User: The target is a gamma-glutamylcyclotransferase family protein from Opitutaceae: MTLPRHRHVHRLFVYGTLMRGESNHRLMAGHRFVTRARTLARYRLYNLGDYPGMVEDPVNPLSVEGEIWEVDAAGLAALDAFEGVAEALYARVPVPLAPPHADLAVDGYLYLRPVTGAADIGGRWR

The starting binder is an antibody Fv: VH: QVQLVQSGAEVKKPGSSVKVSCKASGYTFTNYAINWVRQAPGQGLEWMGRVFIYNGVTDYAEKFKKRVTITADKSTSTAYMELSSLRSEDTAVYYCARELSKSIAFAYWGQGTLVTVSS VL: EIVLTQSPDFQSVTPKEKVTITCSANSAIKNFYWYQQKPDQSPKLWVHGASTLASGVPSRFSGSGSGTDFTLTINSLEAEDAATYYCHHMSNYSSTFGGGTKVEIK

Backbone model:
Amino acid sequence: MTLPRHRHVHRLFVYGTLMRGESNHRLMAGHRFVTRARTLARYRLYNLGDYPGMVEDPVNPLSVEGEIWEVDAAGLAALDAFEGVAEALYARVPVPLAPPHADLAVDGYLYLRPVTGAADIGGRWR
Amino acid sequence: QVQLVQSGAEVKKPGSSVKVSCKASGYTFTNYAINWVRQAPGQGLEWMGRVFIYNGVTDYAEKFKKRVTITADKSTSTAYMELSSLRSEDTAVYYCARELSKSIAFAYWGQGTLVTVSS
Amino acid sequence: EIVLTQSPDFQSVTPKEKVTITCSANSAIKNFYWYQQKPDQSPKLWVHGASTLASGVPSRFSGSGSGTDFTLTINSLEAEDAATYYCHHMSNYSSTFGGGTKVEIK
């Protein structure tokens, strides 16, 4: 008998300051890096100061570059708090990925506040 | 409201150690990193290191790496900075500072702790 | 290792005049901040993200720059602006402050 894979792990797509080499990456310590990936062309990034926000853009969509990580429940709760999910700064939602990772189920953080006045930075944080 | 309250001033002899505390209140302690910064009299700011509270991971400035230990106690919401093998040039005000949620800017600072190293 | 060089070290400026403080990095940086410190006080976050004023900072201040060259400007100096200003870089592994710029009223 085999248990369903991923029953006890959560997959996250990260595209900003949590990535390897980025300013908040230490928050990922103890979690497992899986691979680099891109989203389907559905999104754009905005510069929100010294961190990015991913929003849906049905008119001029791009693939967003990022990384897939596996985290445990405690790590996911800490990252949701860091992302201000309870304050509706970001929402953690399913994020469709481009090939070759299209069959991986991942969540990512969508920015929920207005981006008026923020710089459009396309599909890559830096 | 966020507060960082540090332990009181200390006078130390060369060769000894000092451990400065930083008690946090008004927020969830495990959600933010604590940084330590010092300032010698009449001098600029000098970063010493930080601790990520929820996983205990530390980063130290190369200058202090062999002499500094930064820790945290989640049960008391208190971070500590210990500097060993003290010298007279370690005479400084030592600050703790908390990062912002999404930014690593130091938005909240303790009141500072004067450590005087004299023979 | 990132090195931040502030200029000038010291300015004495007539009230209502413009103050310009520069900070240069030895290589491109992404996370850049300004702090204000008055005598016998803790530093205060003044500008984050190179150009975003912290809460309560007067609009006579502005920050600009990217890459290696950053500027803090006070467009009309007030008496309460007399302070030392520090630039700051933070990476995943390390942090660096500039040497500071002391601004006084002439």

Where do they meet?

Model: The site spans target loops and helices around S23, R26, D50 and E83. Binder residues carry H: (heavy) or L: (light), target residues have no prefix, and numbering is sequential along each chain. All structures and outcomes here are computed, not measured.

User: What does H:K102→W/L:N92→R do?

Model: H:K102 forms a salt bridge with E83 among Y51, F82 and Y90, while L:N92 hydrogen-bonds to R26's backbone. This mutant ranks far worse than the start, with no reliable placement. Losing the charge pair may contribute, but either replacement could be responsible.

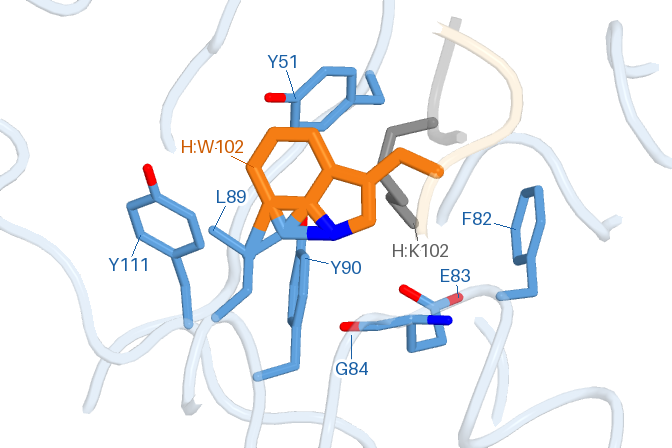
H:K102→W, with the old side chain gray, the new one orange, and target residues including Y51, F82 and E83 blue. Here and below, any dashes link polar atoms that lie close in one sampled model; only those that persist from model to model count as bonds in the text.

User: And H:Y54→N/H:V57→E/L:N92→D?

Model: H:Y54 grazes L27 and H31; the other two contact R26. The result again ranks far worse than the start. No dependable pose emerges, so contacts cannot explain why.

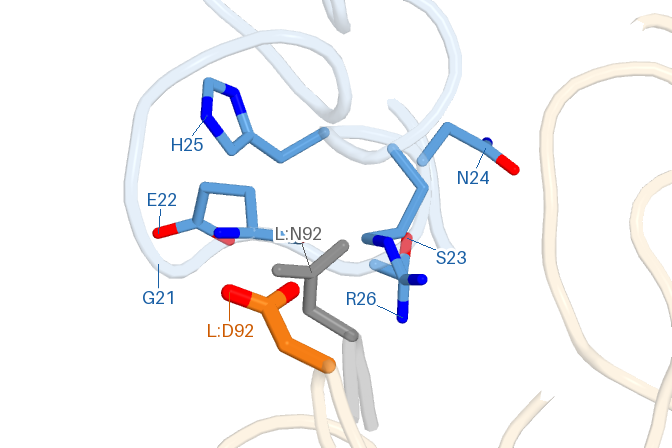
L:N92→D beside S23, N24 and R26.

User: What about L:S94→T?

Model: L:S94 has no lasting target contact. The mutant ranks far better and becomes the best design so far. Threonine makes no steady contact either, but H:R50 gains a hydrogen bond to S23's backbone, H:D59 packs against R26, and H:K102 reaches L89. The branched side chain may act indirectly by shaping its loop.

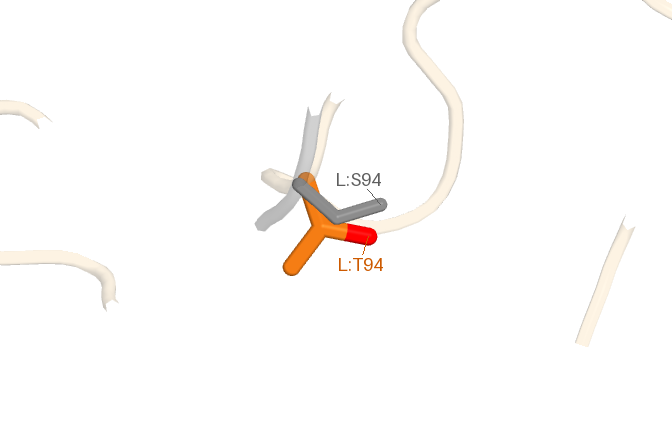
L:S94→T, with no target residue near enough to draw.

User: How does H:R50→T/H:N55→M/L:H48→D fare?

Model: H:R50 and H:N55 hydrogen-bond to the backbones of S23 and R26 respectively; framework residue L:H48 brushes G49 and D50. Against the best design so far, this ranks far worse. The binder cannot be placed confidently, perhaps because those bonds are disrupted.

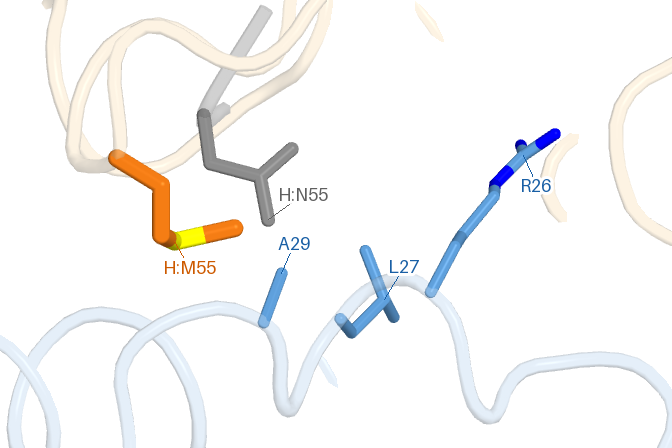
H:N55→M near R26, L27 and A29.

User: And H:R50→Q/H:V57→E/L:M90→V?

Model: H:R50 and L:M90 contact S23, and H:V57 rests against R26. This mutant also ranks far worse. Glutamine only grazes R26, the other two disengage, and H:N55 loses its backbone bond, suggesting a looser fit around S23 and R26.

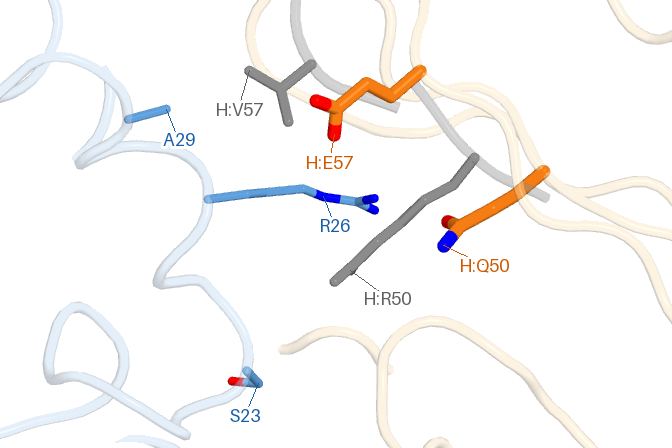
H:R50→Q/H:V57→E with S23, R26 and A29.

User: What happens with H:S103→L/H:A105→P/L:A50→V?

Model: H:S103, in the third heavy-chain binding loop, hydrogen-bonds to D50; neither alanine contacts the target steadily. The combination ranks better and is carried forward. The pose shifts: leucine meets L89, and H:N31 and H:Y32 gain packing along A77, A78 and A81, although hydrogen bonds including H:R50's disappear. Nonpolar packing may outweigh those losses, but no single replacement can be credited.

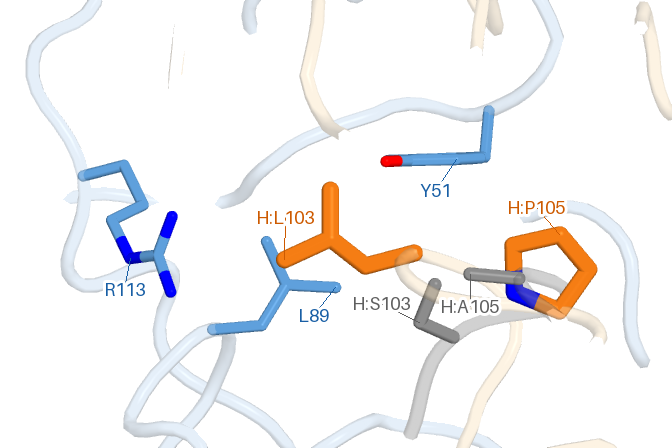
H:S103→L/H:A105→P near Y51 and L89, with the old binder overlaid on the new pose.

User: What about H:I104→M/L:N31→Y/L:Y93→E?

Model: H:I104 skims E87, L:N31 hydrogen-bonds to D50, and L:Y93 lies against S23 and R26. The mutant ranks worse. Methionine reaches E87 and L89, and the new tyrosine engages D50 and Y51, but glutamate makes little contact and H:L103 leaves L89. The lost packing probably outweighs the gains.

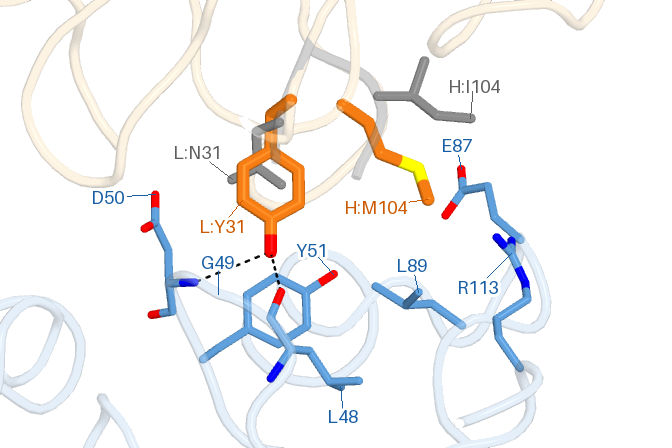
L:N31→Y/H:I104→M with D50, Y51, E87 and L89.

User: And H:T30→N/H:N55→V/H:S101→A?

Model: H:T30 brushes A78, H:N55 bonds to the backbones of R26, L27 and A29, and H:S101 lightly touches the G84 region. The ranking is about level, so these are not kept. Valine packs against L27, while the others contribute little. New backbone bonds from H:Y54 and H:K102 may offset those lost.

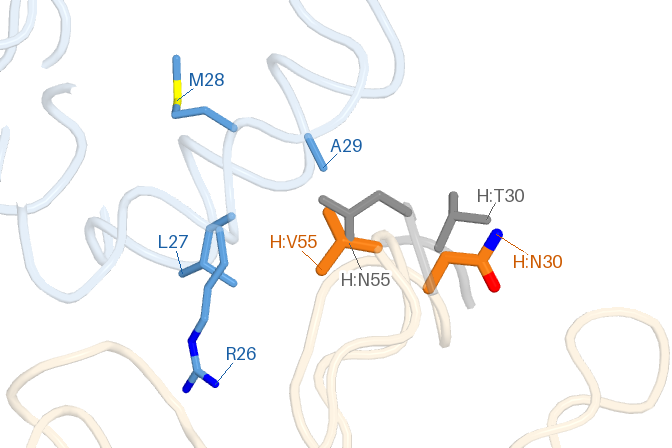
H:N55→V/H:T30→N with R26, L27 and A29.

User: What does H:N31→V/H:K102→R/L:N92→H do?

Model: H:N31 touches A77 and A78, H:K102 pairs with E83, and L:N92 hydrogen-bonds to S23, N24, R26 and D50. The ranking hardly moves, and the best design so far stays. Valine retains A77, arginine keeps the salt bridge and bonds to T17, and histidine preserves most hydrogen bonds. Conserved chemistry likely explains the tolerance.

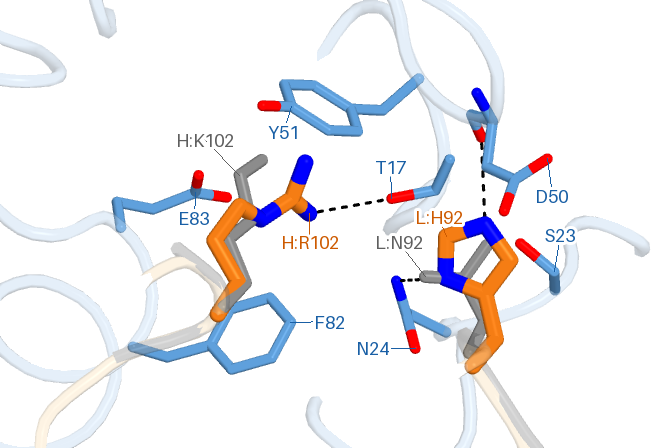
H:K102→R/L:N92→H with T17, N24, D50 and E83.

User: And L:N31→S?

Model: L:N31 hydrogen-bonds to D50. This replacement ranks about the same and is not adopted. Serine also bonds to D50, so either small polar side chain apparently serves.

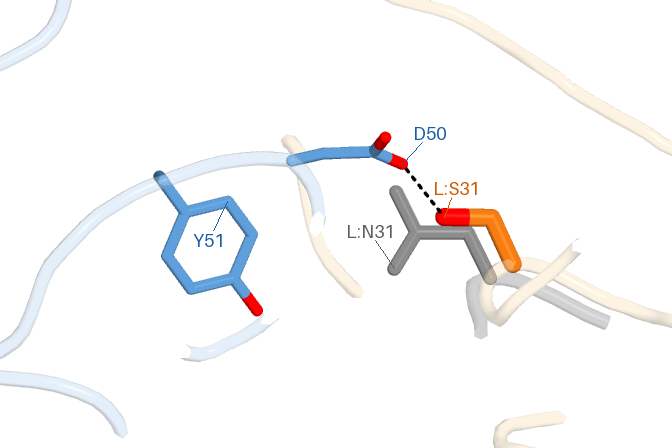
L:N31→S beside D50 and Y51.

User: How about H:S101→N/H:F106→L?

Model: H:S101 only grazes A81, F82, G84 and E87, and H:F106 has no stable target contact. Ranking better, this becomes the best design so far. Asparagine packs against G84 and hydrogen-bonds to E87, while H:L103 gains Y51. The longer polar side chain plausibly helps, though H:L106, still without steady contact, could act indirectly.

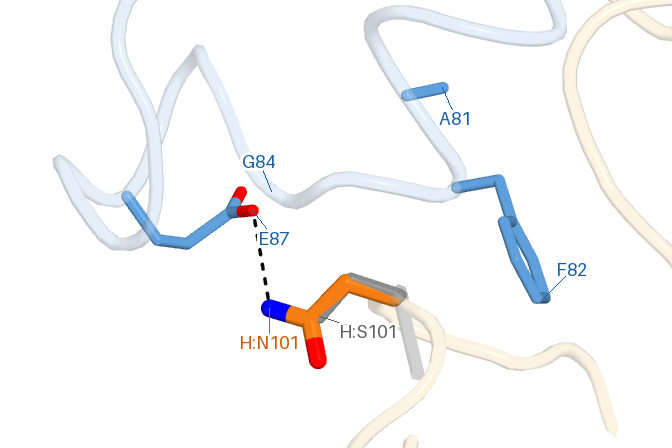
H:S101→N near A81, F82, G84 and E87.

User: What happens with H:N101→Y/L:N92→R?

Model: H:N101 hydrogen-bonds to E87, and L:N92 to S23, N24 and R26. The pair ranks worse. Tyrosine lies against G84, E87 and L89, and arginine against S23, but those bonds vanish. Packing seems a poor substitute here.

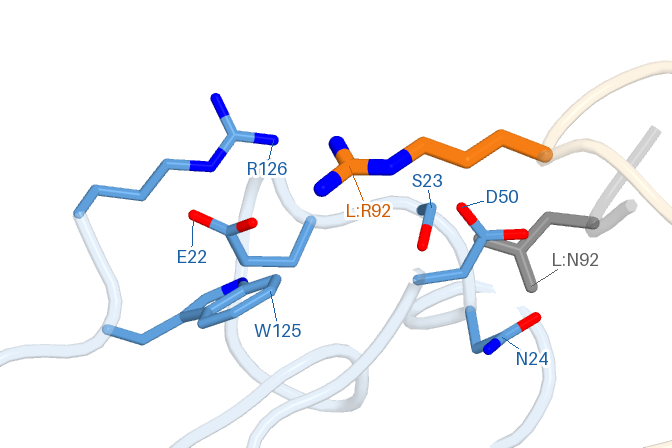
L:N92→R near E22, S23, N24 and D50.

User: And H:D59→R/H:L100→Y/H:N101→F?

Model: H:D59 forms a salt bridge with R26; the other two contact E87. This mutant ranks far worse and yields no trustworthy pose. Arginine may repel R26, and the rings may crowd E87.

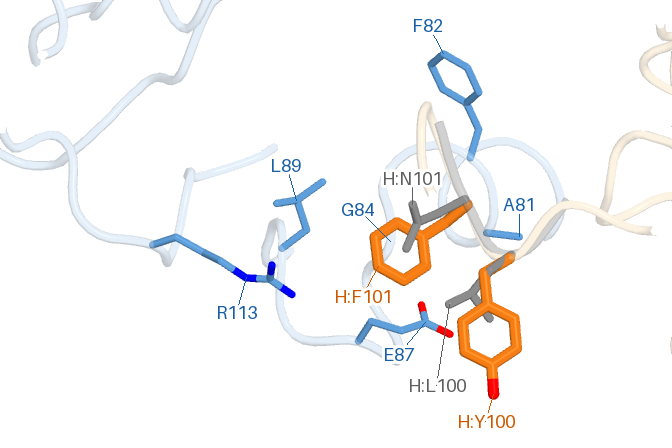
H:N101→F/H:L100→Y with G84, E87 and L89.

User: What about H:L100→Q/H:N101→A?

Model: H:L100 rests on E87, while H:N101 bonds to it and packs against G84. The result ranks worse. Glutamine supplies a hydrogen bond to E87, but alanine only skims the surface, suggesting that the fit against G84 matters too.

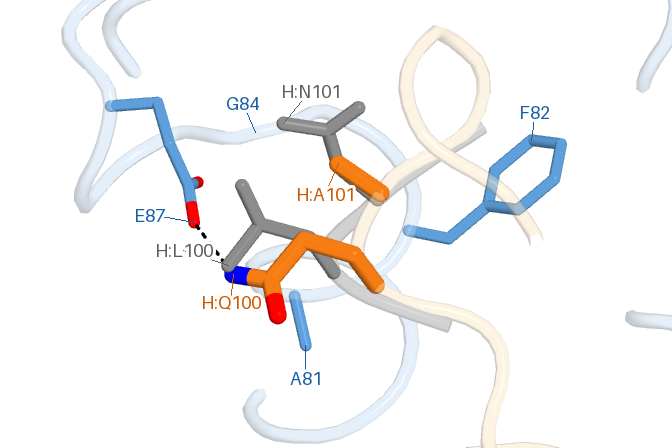
H:N101→A/H:L100→Q near G84 and E87.

User: Which design is best overall?

Model: The one carrying H:S101→N/H:S103→L/H:A105→P/H:F106→L/L:A50→V/L:S94→T ranks far better than the start, with a confidently predicted interface.

Its sequence is: VH: QVQLVQSGAEVKKPGSSVKVSCKASGYTFTNYAINWVRQAPGQGLEWMGRVFIYNGVTDYAEKFKKRVTITADKSTSTAYMELSSLRSEDTAVYYCARELNKLIPLAYWGQGTLVTVSS VL: EIVLTQSPDFQSVTPKEKVTITCSANSAIKNFYWYQQKPDQSPKLWVHGVSTLASGVPSRFSGSGSGTDFTLTINSLEAEDAATYYCHHMSNYTSTFGGGTKVEIK

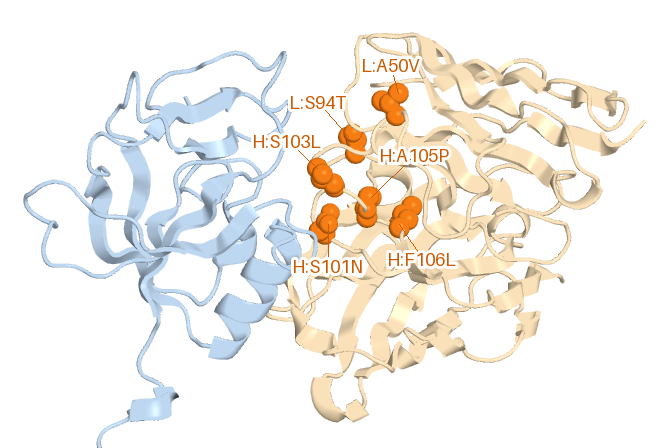
The final complex, with the target pale blue, the binder pale orange, and changed side chains as orange spheres.

User: What does this target want from a binder?

Model: The predictions favor a long, positive side chain at H:102, pairing with E83 among Y51, F82 and Y90. Around it, they favor asparagine at H:101 for G84 and E87, and leucines at H:100 and H:103, the latter against Y51 and L89.

Around S23 and R26, they favor acidic H:D59, nonpolar H:V57, aromatic H:F52 and L:Y93, and hydrogen-bonding asparagine or histidine at L:92. H:Y54 covers the helix at A74 to A78. Threonine at L:94 is the only individually isolated gain, apparently an indirect one.

They disfavor arginine at H:59 or L:92, glutamate at H:57 or L:93, aromatic rings at H:101 or H:102, and replacing H:R50, though each warning comes from mutants with several replacements.